Scientist: An arginine juts from a helix of our target, a bifunctional DNA primase/polymerase-like protein from Micromonosporaceae, and meets a histidine, a phenylalanine and an aspartate on a 68-residue minibinder.

The target sequence is: MQWTSRQPFVPPSILDRALLRRAALRYAAHGWAVTPGAYLTGDRFDCGRPDCAITGCHPALDSWAATAGDDPARIAAWWRRRPYTVLLTTGDAFDVLEVPAALGARGPGAGPVAVTADGRWMFLVRPGSPLRPELEHRLDVVRHGAGSWIPAPPTRLPEGPVRWEVSPGRVQWRLPDSGEVQERLATALGSSRPAGPVLVPRQLSRRAA

The starting binder is: MDEDEPLNDHEIFDYLLQILYRLEDKGGGKEAIEEAIRQIKKLLRKNPSKSMREFLEGVIKELEKMLR

The predicted pose of the binder on its target:
């Protein structure tokens, strides 16, 4: 294998799979439910299912809602041969508040926060609380609860890797109260300039099935 | 990285990802790969578990293959 100094670093599939597998097992060890997602080859997602029309990030298994979990033997088997994206299902161990970067950058660091390369900030919180009206009315804020999922680090999307802004380890894997996080985000809305109408969230990864 | 603080395996994995992200940001040339290897060797000195040590050594071996 030869390298050039001008090409973007793309880890070999073996290294990428090993990192994804280790991360999936790490999440599972803390009771977070994991499911494999379609793996990225260049700019295309491949789930291995015949006749799949979904081109964005999505769960790879038809049975993902029933089989997502934290069993280490099952997780090790899923990542045995393919660098599947690591997806975390929501609504059980945690919900996710997905917000635009302008809002997320002003949000609290009390719990884990993941960020996509195109600027979606994902706040992991205790599950069950609906969005406050101030947040629910925004087109660019999404609550992921039961029946949903997020891509988790070190998953790579076409725009780049998903990264922890606040890693779970830094907060001792604690999940803050959703209402408290939402209050802080709603306060940040009041102190920030109004969002322009051009910020439409990209929802392709959540349009699977 | 703070050389005076002990690190648990979760912190070590987080630092590993940061090293690999910096390697990616630099474009993955020979010198960047060699620096990534040096930084991962520093993580080996942070008293990782046997499992984490073996994993870090495997990452180093894969990066060394890229230098050939």
């Amino acid at each position: 294998m030869q390298w050039t100094s001008r090409q973007p670093f793309v880890p070999p599939s073996i290294l990428d799979r090993a990192l994804l597998r280790r991360a999936a097992l790490r999440y599972a060890a803390h009771g977070w439910a994991v499911t494999p997602g379609a793996y990225l080859t260049g700019d295309r997602f491949d789930c291995g299912r015949p006749d799949c029309a979904i081109t964005g990030c999505h769960p790879a298994l038809d049975s993902w809602a029933a089989t997502a979990g934290d069993d280490p033997a099952r997780i090790a088997a899923w990542w045995r041969r393919r660098p599947y994206t690591v997806l975390l299902t929501t609504g059980d161990a945690f919900d996710v508040l997905e917000v635009p970067a302008a809002l997320g950058a002003r949000g609290p660091g009390a719990g884990p926060v993941a960020v996509t390369a195109d600027g979606r900030w994902m706040f992991l919180v205790r599950p069950g609380s609906p969005l406050r009206p101030e947040l629910e009315h925004r087109l660019d804020v999404v609550r992921h609860g039961a029946g949903s999922w997020i891509p988790a680090p070190p998953t790579r999307l076409p725009e780049g890797p998903v990264r922890w802004e606040v890693s779970p380890g830094r907060v001792q894997w604690r999940l803050p109260d959703s209402g408290e996080v939402q209050e802080r985000l709603a306060t940040a809305l009041g102190s920030s300039r109004p969002a322009g109408p051009v910020l439409v969230p990209r929802q392709l990864s959540r349009r699977a099935a | 990285m703070d050389e005076d603080e002990p690190l648990n395996d979760h912190e070590i994995f987080d630092y590993l990802l940061q090293i690999l992200y910096r390697l990616e940001d630099k474009g993955g040339g020979k010198e960047a790969i060699e620096e990534a290897i040096r930084q991962i060797k520093k993580l080996l000195r942070k008293n990782p578990s046997k499992s984490m040590r073996e994993f870090l050594e495997g990452v180093i071996k894969e990066l060394e293959k890229m230098l050939r």

How should I read that site and the mutants?

Colleague: The structures and binding effects here are all computed predictions, not measurements. The arginine is the target's Arg26, and the binder's first and third helices lie across the surrounding surface. Each mutant is compared with the parent sequence, meaning the best binder so far.

Scientist: What does E24N do in the binder's first helix?

Colleague: It ranks worse. Glu24 rests against the target's Phe9 and forms a salt bridge with its Arg156. Asparagine is shorter and neutral, so it cannot make that bridge, but the mutant has no reliable placement from which to read new contacts.

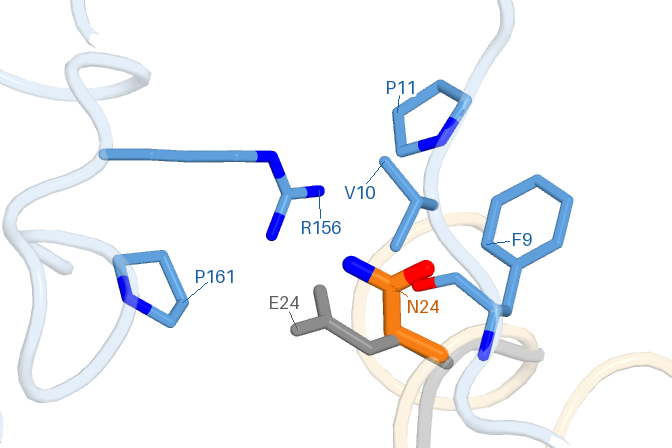
E24N is overlaid on the parent's pose, with the old side chain gray, the new one orange, and target Phe9, Arg156 and Pro161 blue. In every panel, a dashed line is a polar contact in that particular model; the text counts only contacts that most of the models share.

Scientist: And L23A, next door?

Colleague: Computed binding goes up, and this becomes the parent sequence. Leu23 touches the target's Phe9, whereas alanine makes no lasting contact with the target. The contacts don't explain the gain.

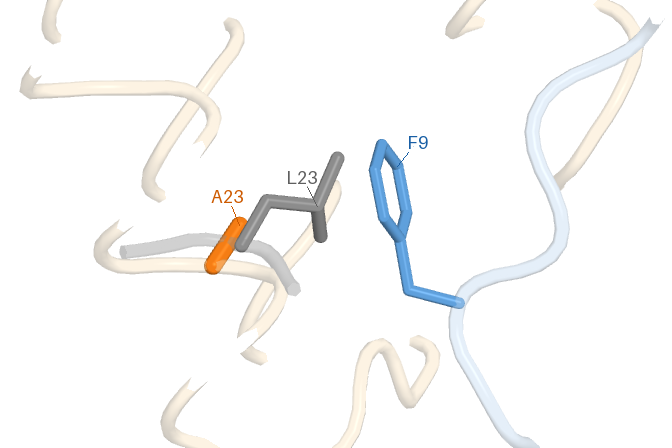
L23A is shown beside target Phe9.

Scientist: What about K30E, a charge reversal in the second helix?

Colleague: The ranking is essentially unchanged, so Lys30 stays. Neither side chain steadily engages the target. Elsewhere, binder Phe13 picks up target Leu19, while binder His10 loses its contact with target Trp173.

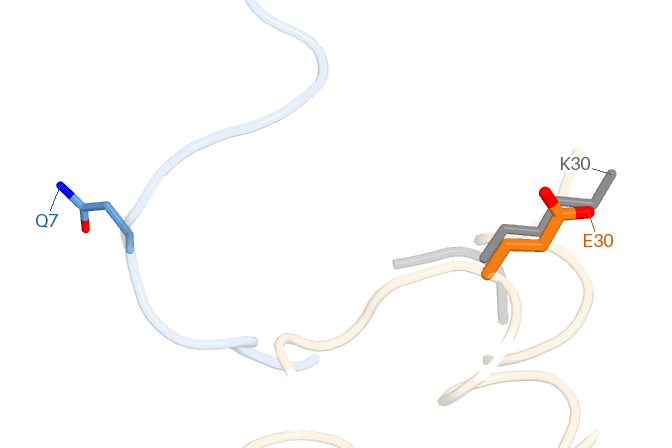
K30E is shown with target Gln7.

Scientist: How do D14H in the first helix and G28N in a loop fare together?

Colleague: They rank far worse. Asp14 forms a salt bridge with target Arg26 and a hydrogen bond with target Ser167, while Gly28 only grazes target Gln7 and Phe9. Losing the acid is a plausible cause, but the mutant's binding geometry is uncertain and neither swap appears alone.

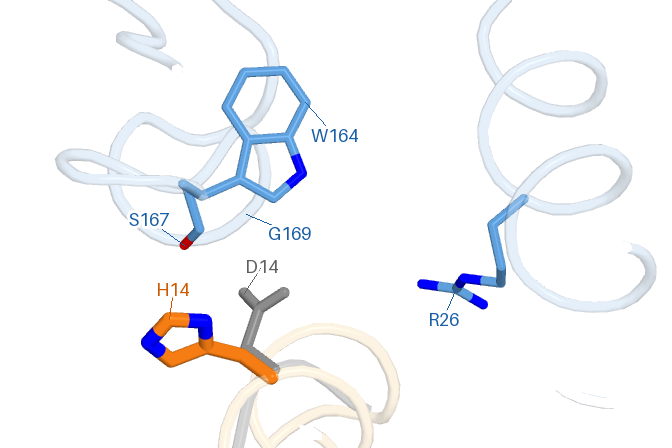
D14H is shown among target Arg26, Trp164, Ser167 and Gly169.

Scientist: What happens with H10P, early in the first helix?

Colleague: It is computed to be unfavorable. His10 hydrogen-bonds to the target's Arg26 and His30 and lies against its Trp173. Proline keeps only some packing against Arg26, and binder Phe13 loses touch with that arginine. Proline's side chain cannot form hydrogen bonds, which probably contributes.

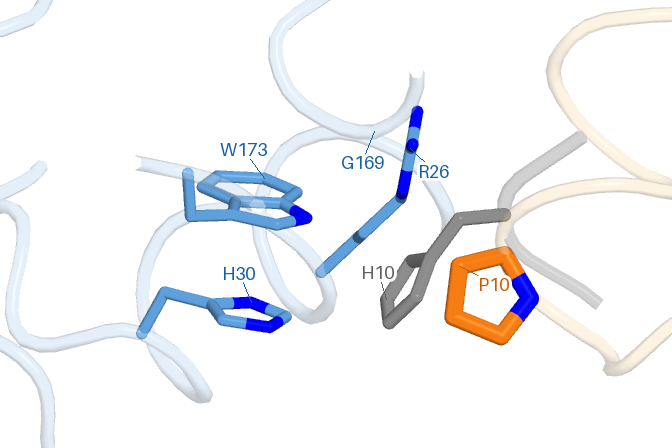
H10P is shown with target Arg26, His30 and Trp173.

Scientist: And H10D combined with S51D in the third helix?

Colleague: Computed binding goes up sharply, and both swaps enter the parent sequence. Asp10 gives up target His30 but forms a salt bridge with target Arg26 and a hydrogen bond with target Trp173. At binder position 51, serine's hydrogen bond to target Arg22 becomes a salt bridge. Matching acids to arginines likely helps, though the credit can't be divided between the swaps.

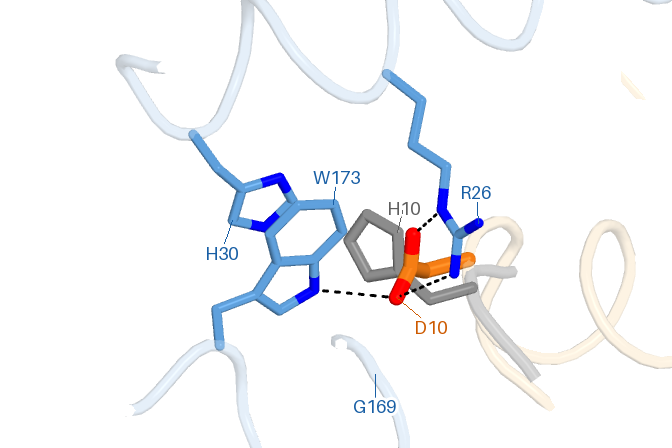
H10D is shown with target Arg26, His30 and Trp173.

Scientist: Back in the first helix, what does Y21E do?

Colleague: It ranks better and is carried forward. Tyr21 lies against the target's Pro161 and Arg163. Glu21 keeps only the Arg163 contact, with no salt bridge of its own, but binder Glu24 now bridges to that arginine. The gain may come from this neighboring pair and the extra negative charge nearby.

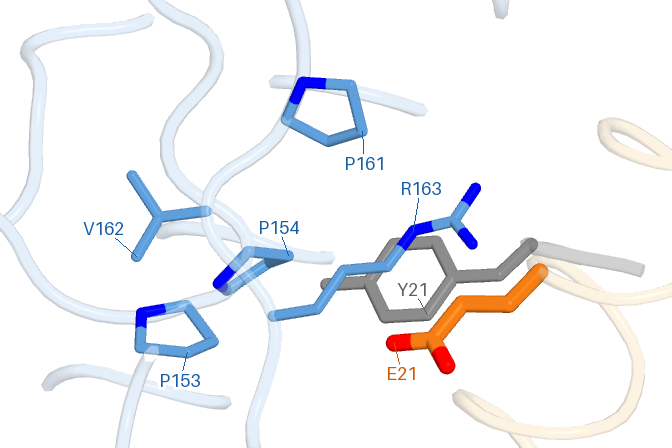
Y21E is shown near target Pro154, Pro161 and Arg163.

Scientist: How does E21M compare with that?

Colleague: Computed binding goes down. Methionine still leans on target Arg163, but binder Glu24 loses its bridge there, and binder Glu62 comes away from target Leu15. Packing alone seems a poor substitute for the acid.

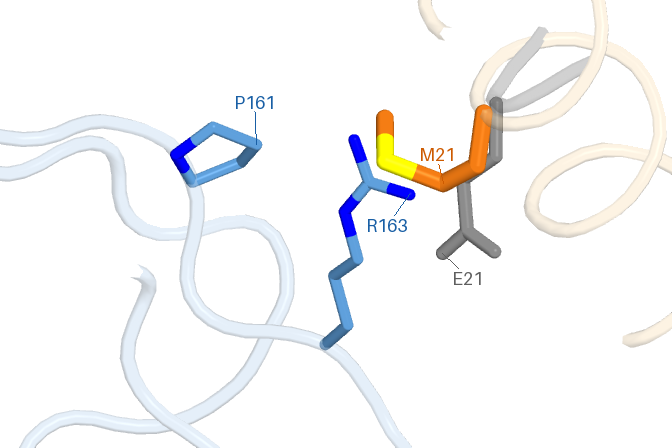
E21M is shown beside target Pro161 and Arg163.

Scientist: What about a large aromatic, with E24W?

Colleague: It ranks about level, so the parent sequence keeps Glu24. Tryptophan gives up the salt bridges to target Arg156 and Arg163, keeps target Phe9, and adds target Pro11 and Leu15. The wider nonpolar contact may make up for the lost charge pairs.

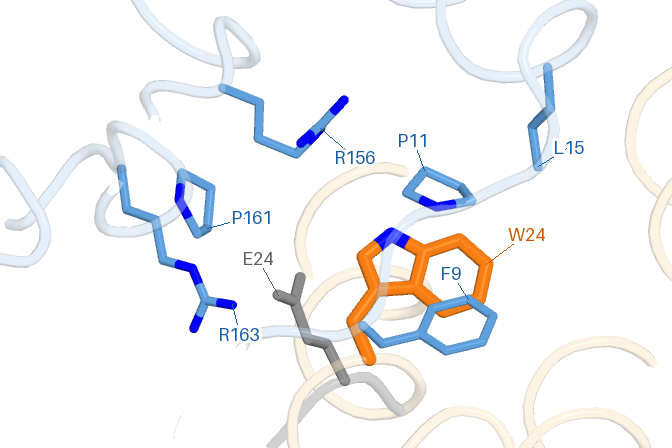
E24W is shown among target Phe9, Pro11, Leu15, Arg156 and Arg163.

Scientist: And the amide at that position, E24Q?

Colleague: That is expected to reduce affinity greatly. Glutamine has roughly glutamate's shape but no charge. Both bridges disappear, the binder shifts, and Gln24 merely brushes the target's Phe9, Pro161 and Arg163. Unlike tryptophan, it apparently offers little in exchange.

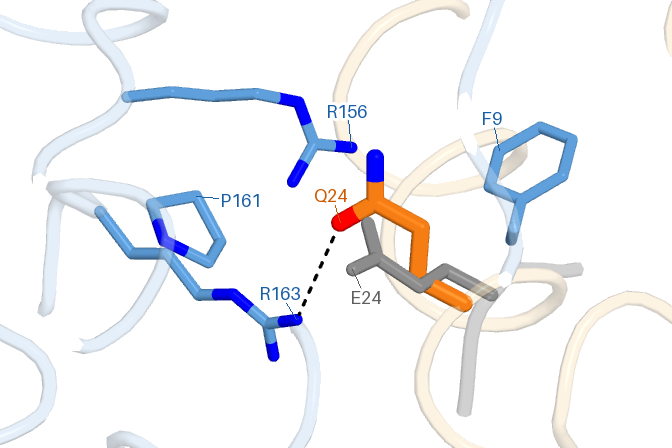
E24Q is shown with target Phe9, Arg156, Pro161 and Arg163.

Scientist: What does the same change do a turn earlier, as E21Q?

Colleague: This mutant ranks worse. Glutamine touches target Arg163 as glutamate does, yet binder Glu24 again loses its bridge to it. That bridge is missing with tyrosine, methionine and glutamine at position 21, which suggests that the acid helps to organize this patch.

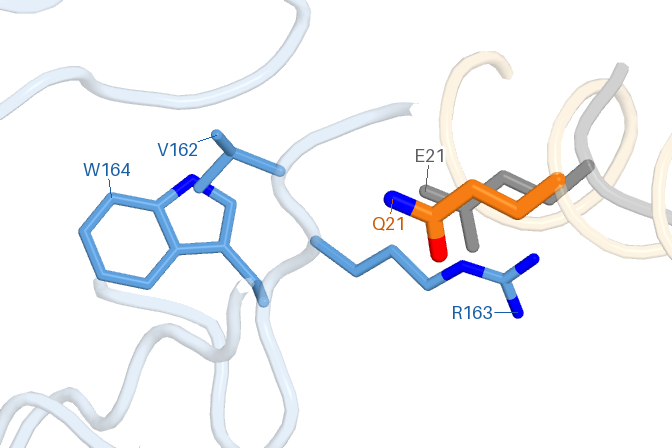
E21Q is shown beside target Val162, Arg163 and Trp164.

Scientist: How does E24R come out?

Colleague: Computed binding goes down steeply. Arg24 keeps the target's Phe9, reaches its Pro11 and forms a salt bridge with its Asp16, but loses both arginine bridges and sits close to target Arg156. The binder moves, and its Glu21 leaves target Arg163 to pair with Arg156. Repulsion between like charges probably contributes.

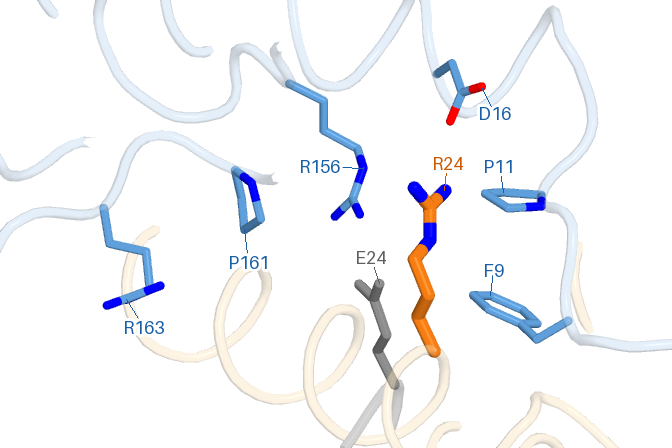
E24R is shown among target Phe9, Pro11, Asp16, Arg156 and Arg163.

Scientist: And the other acid, E24D?

Colleague: It ranks worse. Aspartate holds the bridge to target Arg163 but loses target Arg156 and Phe9. Being one carbon shorter, it appears to lack the reach to serve all three.

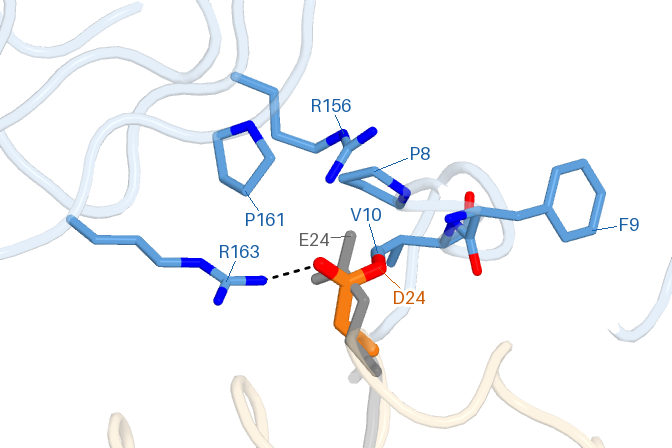
E24D is shown with target Phe9, Arg156 and Arg163.

Scientist: What is the effect of F13V, in the same helix?

Colleague: It is computed to be strongly unfavorable. Phe13 lies across Arg22, Ala23 and Arg26 on the target's helix. The mutant cannot be placed with confidence, so its contacts are unknown. Valine is probably too small to cover that surface, and it is also less suited to a helix.

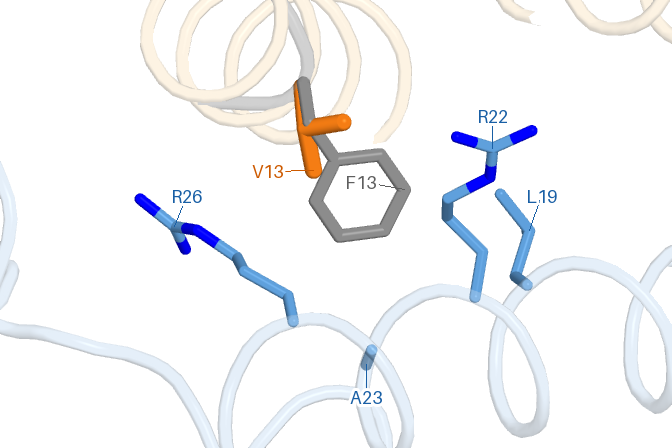
F13V is overlaid on the parent's pose, with target Leu19, Arg22, Ala23 and Arg26.

Scientist: What about D25G, farther along that binder helix?

Colleague: It ranks far worse. Asp25 forms a salt bridge with target Arg163, while glycine makes no stable contact. Binder Glu24 also loses its bridge to that arginine, and binder Glu62 loses target Leu15. Both the missing charge and glycine's flexibility could be responsible.

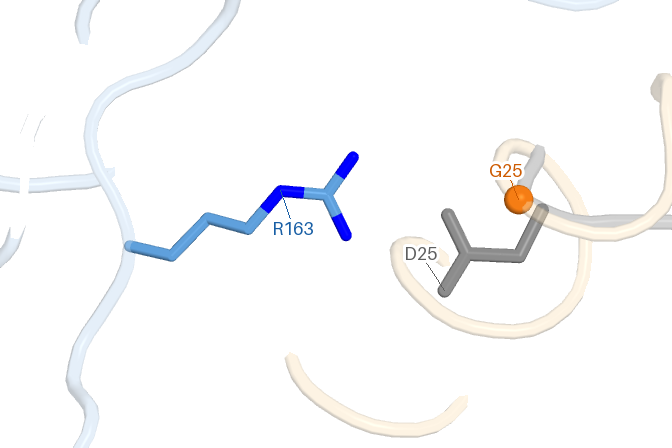
D25G is shown beside target Arg163.

Scientist: Which sequence ranks best overall?

Colleague: The one carrying H10D, Y21E, L23A and S51D, which ranks far better than the start and has a confidently predicted interface.

Its sequence is: MDEDEPLNDDEIFDYLLQILERAEDKGGGKEAIEEAIRQIKKLLRKNPSKDMREFLEGVIKELEKMLR

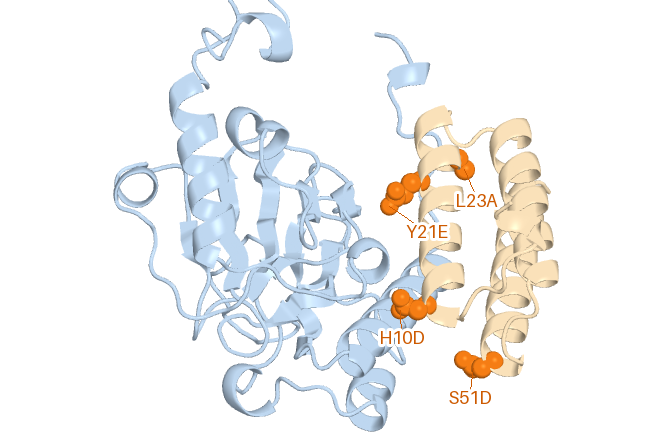
The whole complex is shown with the target pale blue, the binder pale orange, and the side chains changed by H10D, Y21E, L23A and S51D as orange spheres.

Scientist: So what does this target want from a binder?

Colleague: The predictions favor acids facing its arginines. Binder Asp10 and Asp14 pair with target Arg26, and binder Asp51 with target Arg22, though their separate contributions are unresolved. Binder Glu21, Glu24 and Asp25 gather around target Arg163, with Glu24 long enough to reach target Arg156 and Phe9 too. Tryptophan is a comparable alternative at position 24.

They also favor phenylalanine over valine at binder position 13, and alanine over leucine at 23. The binder's Leu17, Leu20, Phe55, Val59 and Met66 cover nonpolar target residues including Pro154, Leu19, Leu15 and Phe9, although no mutant probes them.

The swaps to avoid are proline at 10, glycine at 25, the neutral tyrosine, methionine or glutamine at 21, and an amide, a shorter acid or arginine at 24, along with D14H and G28N together. Negative charge added away from the interface, as at 30, leaves predicted affinity about the same, so the acids seem to count where they face an arginine.